Substitutions in a nanobody designed against a chagasin-domain protein

The target was a proteinase inhibitor I42 chagasin domain-containing protein from Pseudonocardiaceae, and the sequence used may represent a single domain.

Target sequence: MFVQLAQSDAGAATELRVGDTVELRLPETPTTGYRWRWRLPEGVRLVADEHIAPFSAEEDHPQGGREASGAGPPGMGGVRRLALEITGAGRHLLEADLARPWEGEPRRSLSFVLTTVRDYAK

Starting nanobody (VHH) sequence: QLQLVESGGGLVQAGGSLRLSCTASGSDIDMGWFRQGPGKEREFVAYIYGEGGRAYYADSVKGRFTISRDNAKNTLYLQMNSLKSEDTAVYYCAATDVNSSGPNVWGKGTRVTVSS

Co-folded model of the target and the binder:
Amino acid sequence: MFVQLAQSDAGAATELRVGDTVELRLPETPTTGYRWRWRLPEGVRLVADEHIAPFSAEEDHPQGGREASGAGPPGMGGVRRLALEITGAGRHLLEADLARPWEGEPRRSLSFVLTTVRDYAK
Amino acid sequence: QLQLVESGGGLVQAGGSLRLSCTASGSDIDMGWFRQGPGKEREFVAYIYGEGGRAYYADSVKGRFTISRDNAKNTLYLQMNSLKSEDTAVYYCAATDVNSSGPNVWGKGTRVTVSS
Repeated sequence: MFVQLAQSDAGAATELRVGDTVELRLPETPTTGYRWRWRLPEGVRLVADEHIAPFSAEEDHPQGGREASGAGPPGMGGVRRLALEITGAGRHLLEADLARPWEGEPRRSLSFVLTTVRDYAK
Repeated sequence: QLQLVESGGGLVQAGGSLRLSCTASGSDIDMGWFRQGPGKEREFVAYIYGEGGRAYYADSVKGRFTISRDNAKNTLYLQMNSLKSEDTAVYYCAATDVNSSGPNVWGKGTRVTVSS
């Protein structure tokens, strides 16, 4: 099964089964230095953790591109994509902190409750 | 367990250059440099994220310092150019692992002294 989560699912429980794939997409603008930091629970396996930029080639260009500012529009952000495979039953807490490594507190924190049931013969 | 070992510090004249290295025993982690000058609090210098290799700099070093990493050697570098007396400090390598929101592993530091 494939289950998609968004910011609006934070604080609520999501029912899952062992073998499900969970995808979380959160807004992220890495040029500001703020990145999502995960605290992964037991009972999951990391499948993917990537940043999807709106104009990916432009965002990483040296000097921000030519005088035409090859980077995307100012203020345009990307999406942080986390994909997990559910490997264990139980109640798991996935935490996400939006933070800069050089600052002491996260700007924002989200928690996702994953309630994984053993399905059928398992 | 993750360990960080800095090297490359020393005495250099103002306007000179120096390259710091930090060897890590782990991989695919976010790493960076902090410094503490005489009588000052520790401050951010530069950071590089493990994925994508995007680098960030304190305003005071932009254009003069370049952070980079060699993932094959698990080594972080800080190229310091156009050094000023204000850059005199102990430079610390730091790392942030997957389950932490900020730096949770620190090296012992390497001293950089910039003479006028």

The site comprised target residues 30–39, 49–51 and 97–106, a mixture of strands, loops and a short helical turn. Numbering is sequential along each chain and does not follow an antibody scheme. All structures were predicted, and all changes in binding were computed from them rather than measured. Each variant was made from and compared with the baseline, the best design up to that point. The first baseline was the starting nanobody, which could not be placed reliably on the target.

Variant 1. The substitutions were Y to E at position 47, on the strand entering the second binding loop (CDR2), and V to Y at position 98 and S to G at position 100, both in CDR3. The original residues had no assignable contacts. Predicted affinity decreased, and the variant was dropped. Its placement was also uncertain, leaving no structural explanation.

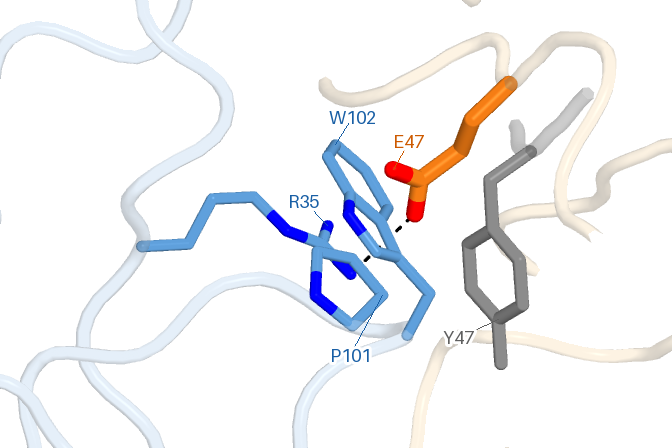
Y to E at position 47 near target R35, P101 and W102, with the old side chain gray, the new one orange and target residues blue. These views use one predicted model apiece and draw its polar contacts as dashes; the text follows the consensus of the predictions, so the two can differ.

Variant 2. CDR3 received D to W at position 97 and V to Y at position 98, where the original contacts were unknown. The pair was predicted to be harmless but of no benefit, and the baseline stood. The added aromatic surface did not produce a defined binding mode.

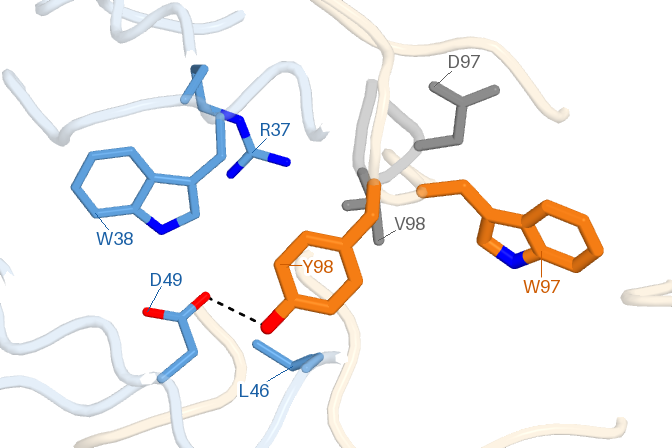
D to W at position 97 and V to Y at position 98, with target R37, W38, L46 and D49.

Variant 3. Y to F at position 56 removed a hydroxyl at the far end of CDR2, from a residue with no established partners. Predicted affinity was essentially unchanged, and the substitution was not kept. The complex remained too uncertain to interpret.

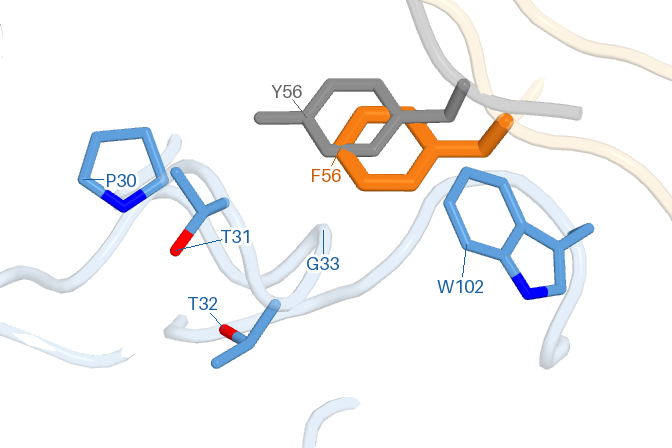
Y to F at position 56, with target P30–G33 and W102.

Variant 4. Y to E at position 49 and Y to N at position 56 replaced CDR2 rings whose contacts were undetermined. The combination was expected to hurt and was discarded. Loss of aromatic surface may have mattered, although there was no dependable structure to support this.

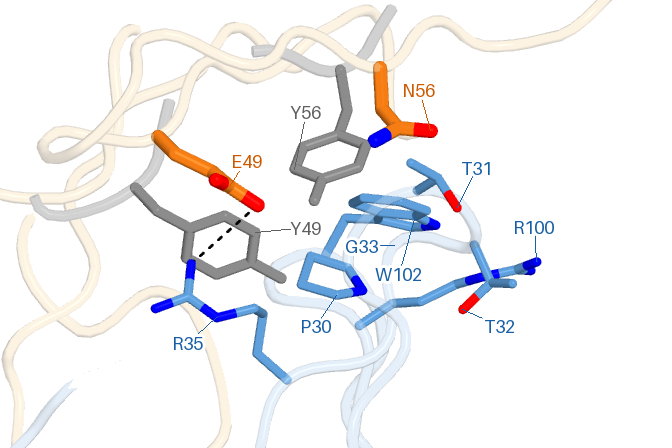
Y to E at position 49 and Y to N at position 56, with target P30–G33, R35 and W102.

Variant 5. D to K at position 30 reversed a charge in CDR1 and was paired with S to Y at position 100. Neither original residue had known contacts. Predicted affinity fell, so the starting design remained the baseline. The variant had no reliable orientation from which to infer a cause.

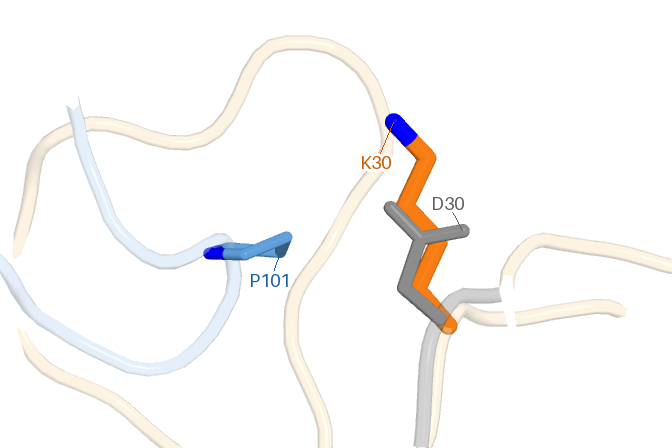
D to K at position 30 near target P101, with the old binder laid onto the new pose.

Variant 6. CDR2 received E to Q at position 51, R to W at position 54 and Y to F at position 56, all at residues without defined contacts. Predicted affinity increased greatly, and this became the baseline. In the now well-defined complex, binder Q51 lay against target E50 and hydrogen-bonded to the H51 backbone. Binder W54 covered target P30 and T31, while binder F56 met target T31, T32, G33 and W102. Removing a negative charge beside target E50 and placing nonpolar rings over the helical turn may both have helped. The substitution at 56 had been insufficient alone.

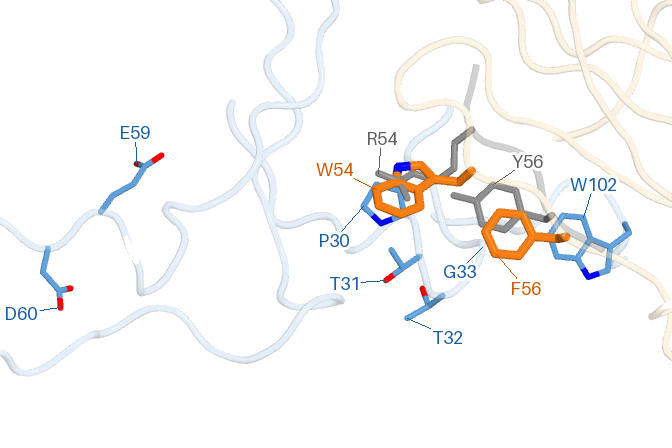
R to W at position 54 and Y to F at position 56, with target P30–G33 and W102.

Variant 7. The substitutions were Y to F at position 49, Q to D at position 51 and F to Y at position 56. Binder Y49 had hydrogen-bonded to the target G33 backbone and touched G33, R35 and P101; Q51 and F56 had the contacts just described. The set was predicted to be very harmful and was rejected. The defined binding mode disappeared, perhaps because the Y49 hydroxyl was lost and an acid returned near target E50.

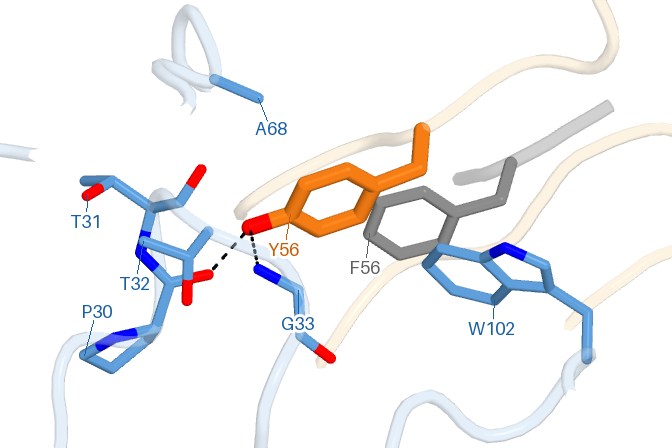
F to Y at position 56, with target P30–G33, A68 and W102.

Variant 8. Y to L at position 47, Y to E at position 49 and W to L at position 54 were combined. Binder Y47 had rested on target P101 and W102, Y49 on target G33, R35 and P101, and W54 on target P30 and T31. Predicted affinity decreased, and the baseline was retained. Binder L47 kept the same partners, E49 formed a salt bridge with target R35, and L54 also touched that arginine. However, the nanobody shifted: binder D30 lost its own bridge to R35, and F56 left target T31 and T32. The new charge pair apparently did not offset these losses and the missing bond to target G33.

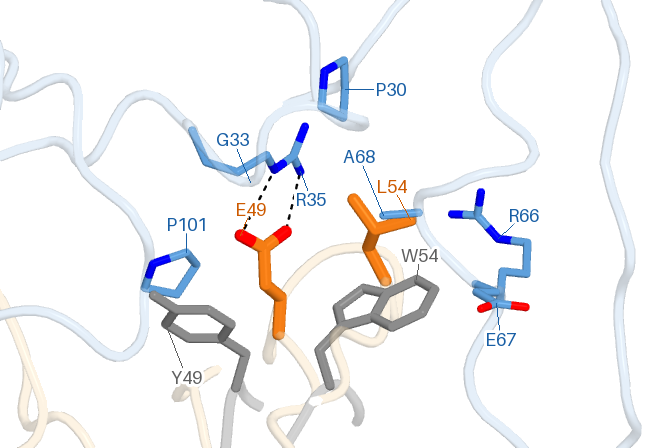
Y to E at position 49 and W to L at position 54, with target P30, G33, R35 and P101.

Variant 9. Q to L at position 51 replaced the amide that had touched target E50 and bonded to the H51 backbone. This was expected to hurt and was not adopted. The nanobody could no longer be positioned with confidence. A leucine side chain cannot hydrogen-bond, which suggested that this target strand favored a polar partner and that neutrality was not enough.

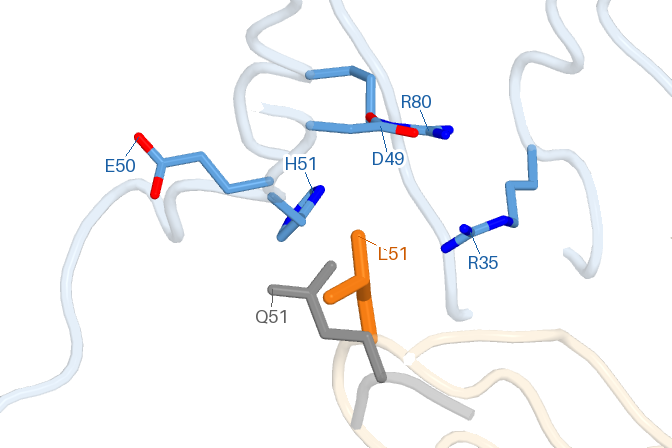
Q to L at position 51, with target R35, D49, E50 and H51.

Variant 10. W to M at position 54 accompanied P to F at position 103, in CDR3. The tryptophan had contacted target P30 and T31, and the proline target P101. A large decrease in predicted affinity ruled the pair out. No reliable placement remained, so lost ring packing at 54 and crowding at 103 were only possible causes.

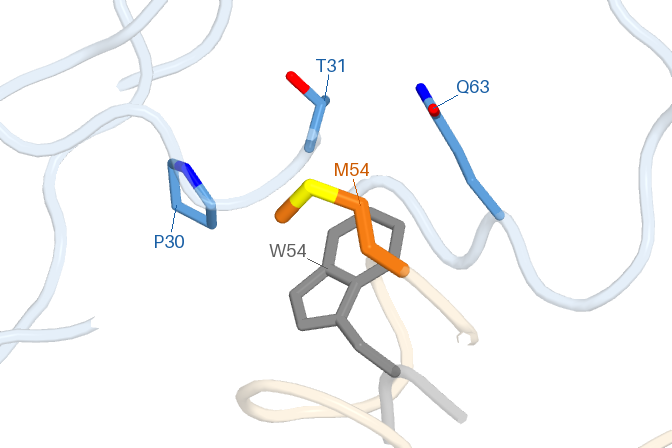
W to M at position 54, with target P30, T31 and Q63.

Variant 11. The substitutions were D to Y at position 30 and Y to V at position 47. Binder D30 had formed salt bridges with target R35 and R37, and Y47 had leaned on target P101 and W102. Predicted affinity dropped sharply, and neither was kept. The complex became ill-defined, plausibly through loss of charge pairing, aromatic packing or both.

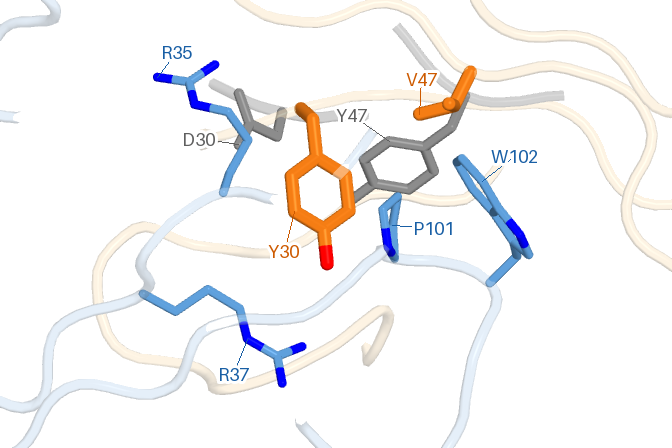
D to Y at position 30 and Y to V at position 47, with target R35, R37, P101 and W102.

Variant 12. Y to F at position 47 was combined with G to L at position 102, in CDR3. The tyrosine had contacted target P101 and W102, whereas the glycine had only grazed P101. The pair was predicted to be helpful and entered the baseline. Binder F47 preserved the ring contacts, and L102 reached target G104. Binder Y49, W54 and S101 gained contacts with target W102, R35 and D97, respectively, while binder D30 lost its bridge to target R35 and S101 left target R37. Fuller coverage of the target loop may explain the gain, but neither substitution was tested alone.

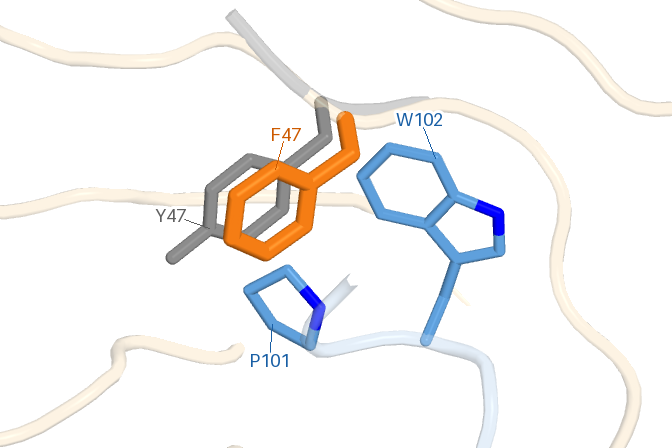
Y to F at position 47, with target P101 and W102.

Variant 13. F to Y at position 47 was paired with D to P at position 97. Binder F47 had lain against target P101 and W102, and the binder D97 backbone had bonded to target R37. Predicted affinity declined, leaving the baseline in place. Both positions kept their contacts and binder D30 regained target R35, but binder Y49, W54 and F56 lost target W102, R35 and T32, respectively. Either the hydroxyl or the rigid proline may have disturbed packing elsewhere.

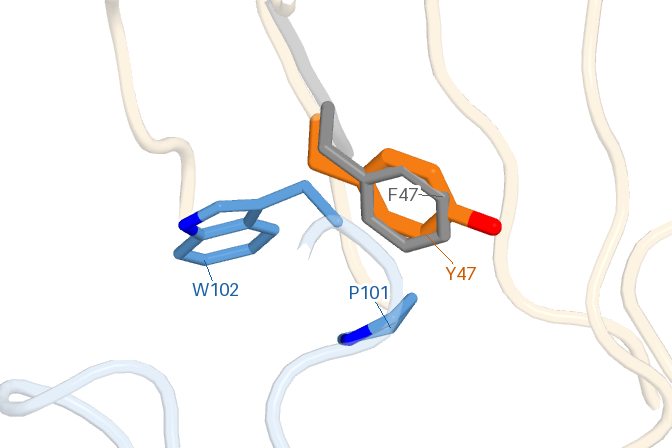
F to Y at position 47, with target P101 and W102.

Variant 14. This variant carried F to V at position 47, F to Y at position 56 and S to F at position 101. The phenylalanines had together covered target T31–G33, P101 and W102, and the CDR3 serine had hydrogen-bonded to target D97. The set was expected to hurt severely and was abandoned. No trustworthy arrangement emerged. Reduced packing at 47 or a bulky ring in place of the serine could have contributed.

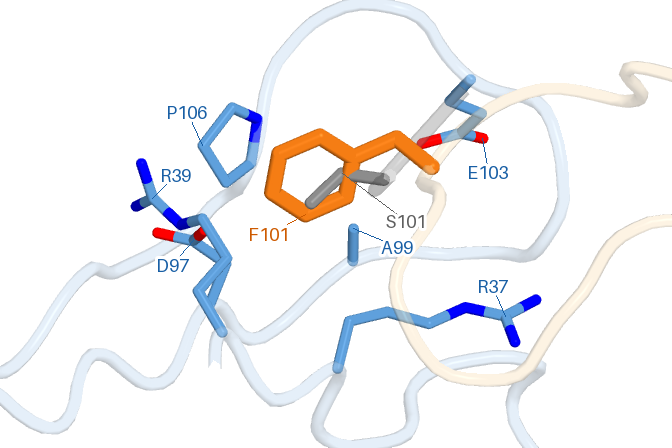
S to F at position 101, with target R37, R39, D97 and P106.

Variant 15. Y to F at position 49, Q to D at position 51 and F to Y at position 56 were applied to the newer baseline. Here binder Y49 had bonded to the target G33 backbone, Q51 to target R35 and the D49 backbone, and F56 had touched target T31–G33 and W102. Predicted affinity again decreased greatly, and the set was rejected. Binder F49 lost the bond to G33 and contact with W102, while D51 formed a salt bridge with target R35 and Y56 bonded to the target T31 and G33 backbones. Burying polar groups costs them their bonds to water, so these new interactions may not have repaid those lost.

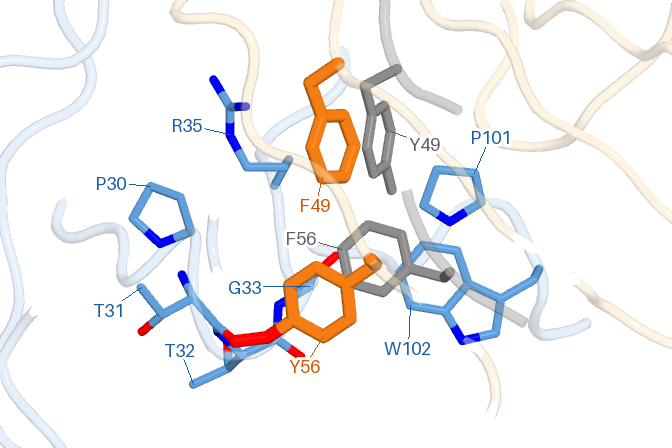
Y to F at position 49 and F to Y at position 56, with target P30–G33, R35, P101 and W102.

Variant 16. P to V at position 103 altered a CDR3 residue that had rested against target P101. Predicted affinity increased, and the valine was carried forward. It kept that packing and added a backbone-to-backbone hydrogen bond with P101, probably because valine has the amide hydrogen that proline lacks. Binder Y49 also gained a bond to the target A99 backbone, and T96 bonded to target R37 and touched P101, although binder L102 left target G104.

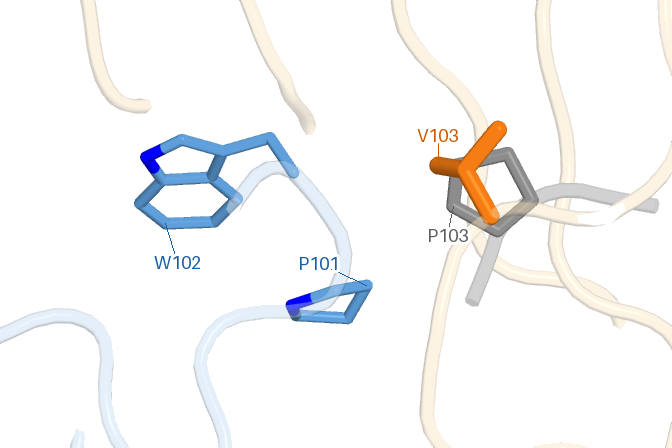
P to V at position 103, with target P101 and W102.

Variant 17. F to Y at position 56 was made alone, on the ring that had contacted target T31–G33 and W102. It was predicted to be harmful, and phenylalanine was retained. The tyrosine bonded to the target P30 backbone but lost T31 and T32, and binder Q51 lost its bond to target R35. In this binding mode, accommodating the hydroxyl seemed to cost more than its hydrogen bond returned.

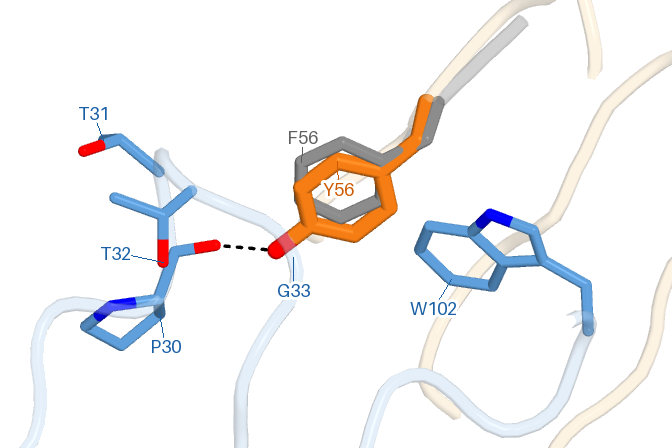
F to Y at position 56, with target P30–G33 and W102.

Variant 18. S to P at position 101 replaced a serine that had touched target R37 and hydrogen-bonded to target D97. Predicted affinity stayed about level, and the baseline was kept. The proline lay against target R37, D97 and P106, but the serine's bond disappeared, as did the bond from the binder D97 backbone to target R37. Added packing may have balanced these losses.

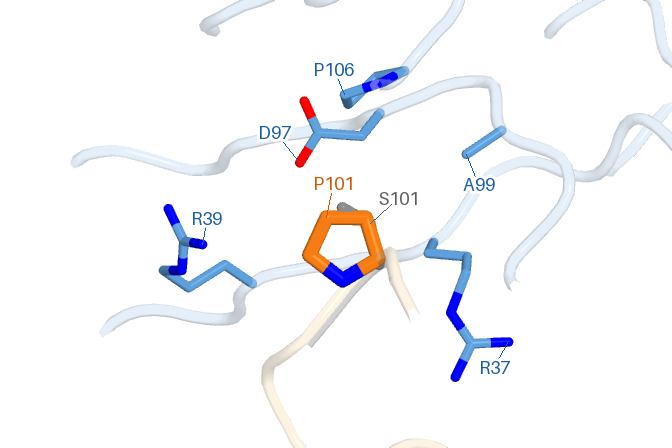
S to P at position 101, with target R37, D97 and P106.

The best design was variant 16, with a confidently modelled interface and far higher predicted affinity than the start. It carried Y to F at positions 47 and 56, E to Q at position 51, R to W at position 54, G to L at position 102 and P to V at position 103.

Final sequence: QLQLVESGGGLVQAGGSLRLSCTASGSDIDMGWFRQGPGKEREFVAFIYGQGGWAFYADSVKGRFTISRDNAKNTLYLQMNSLKSEDTAVYYCAATDVNSSLVNVWGKGTRVTVSS

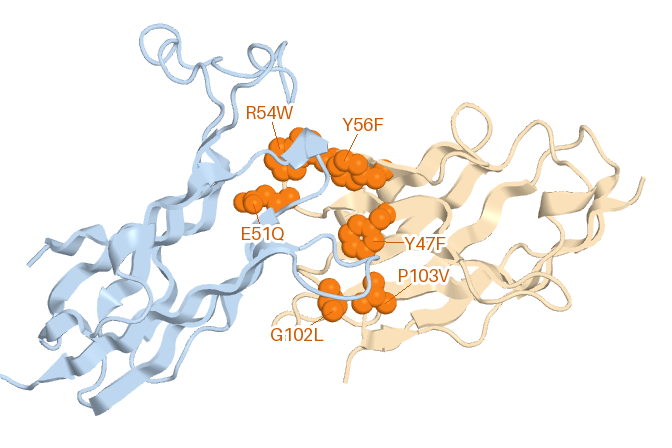
The final complex, with the target pale blue, the binder pale orange and side chains that differ from the start as orange spheres.

Overall, the predictions favored an aromatic binder face over target P30–G33, P101 and W102. This meant phenylalanine at 47 and 56, tryptophan at 54, and tyrosine at 49, whose hydroxyl could reach the target backbone. Binder F34 and F44 also touched target W102 but were never varied. Around this face, the favored design had a neutral amide at 51 for target R35 and the D49 backbone, and an acid at 30 for target R37. In CDR3 it had T96 bonding to target R37, leucine at 102 against target P101 and E105, and valine at 103 offering both packing and a backbone hydrogen bond. Binder position 101 accepted serine or proline.

Single substitutions gave the clearest evidence, favoring glutamine over leucine at 51, valine over proline at 103 and, once the binding mode was defined, phenylalanine over tyrosine at 56. Combined substitutions argued less directly against removing the rings at 47, 49 or 54, replacing the acid at 30, or placing an acid at 51. The predictions did not favor new salt bridges or hydrogen bonds that came at the expense of the established aromatic packing.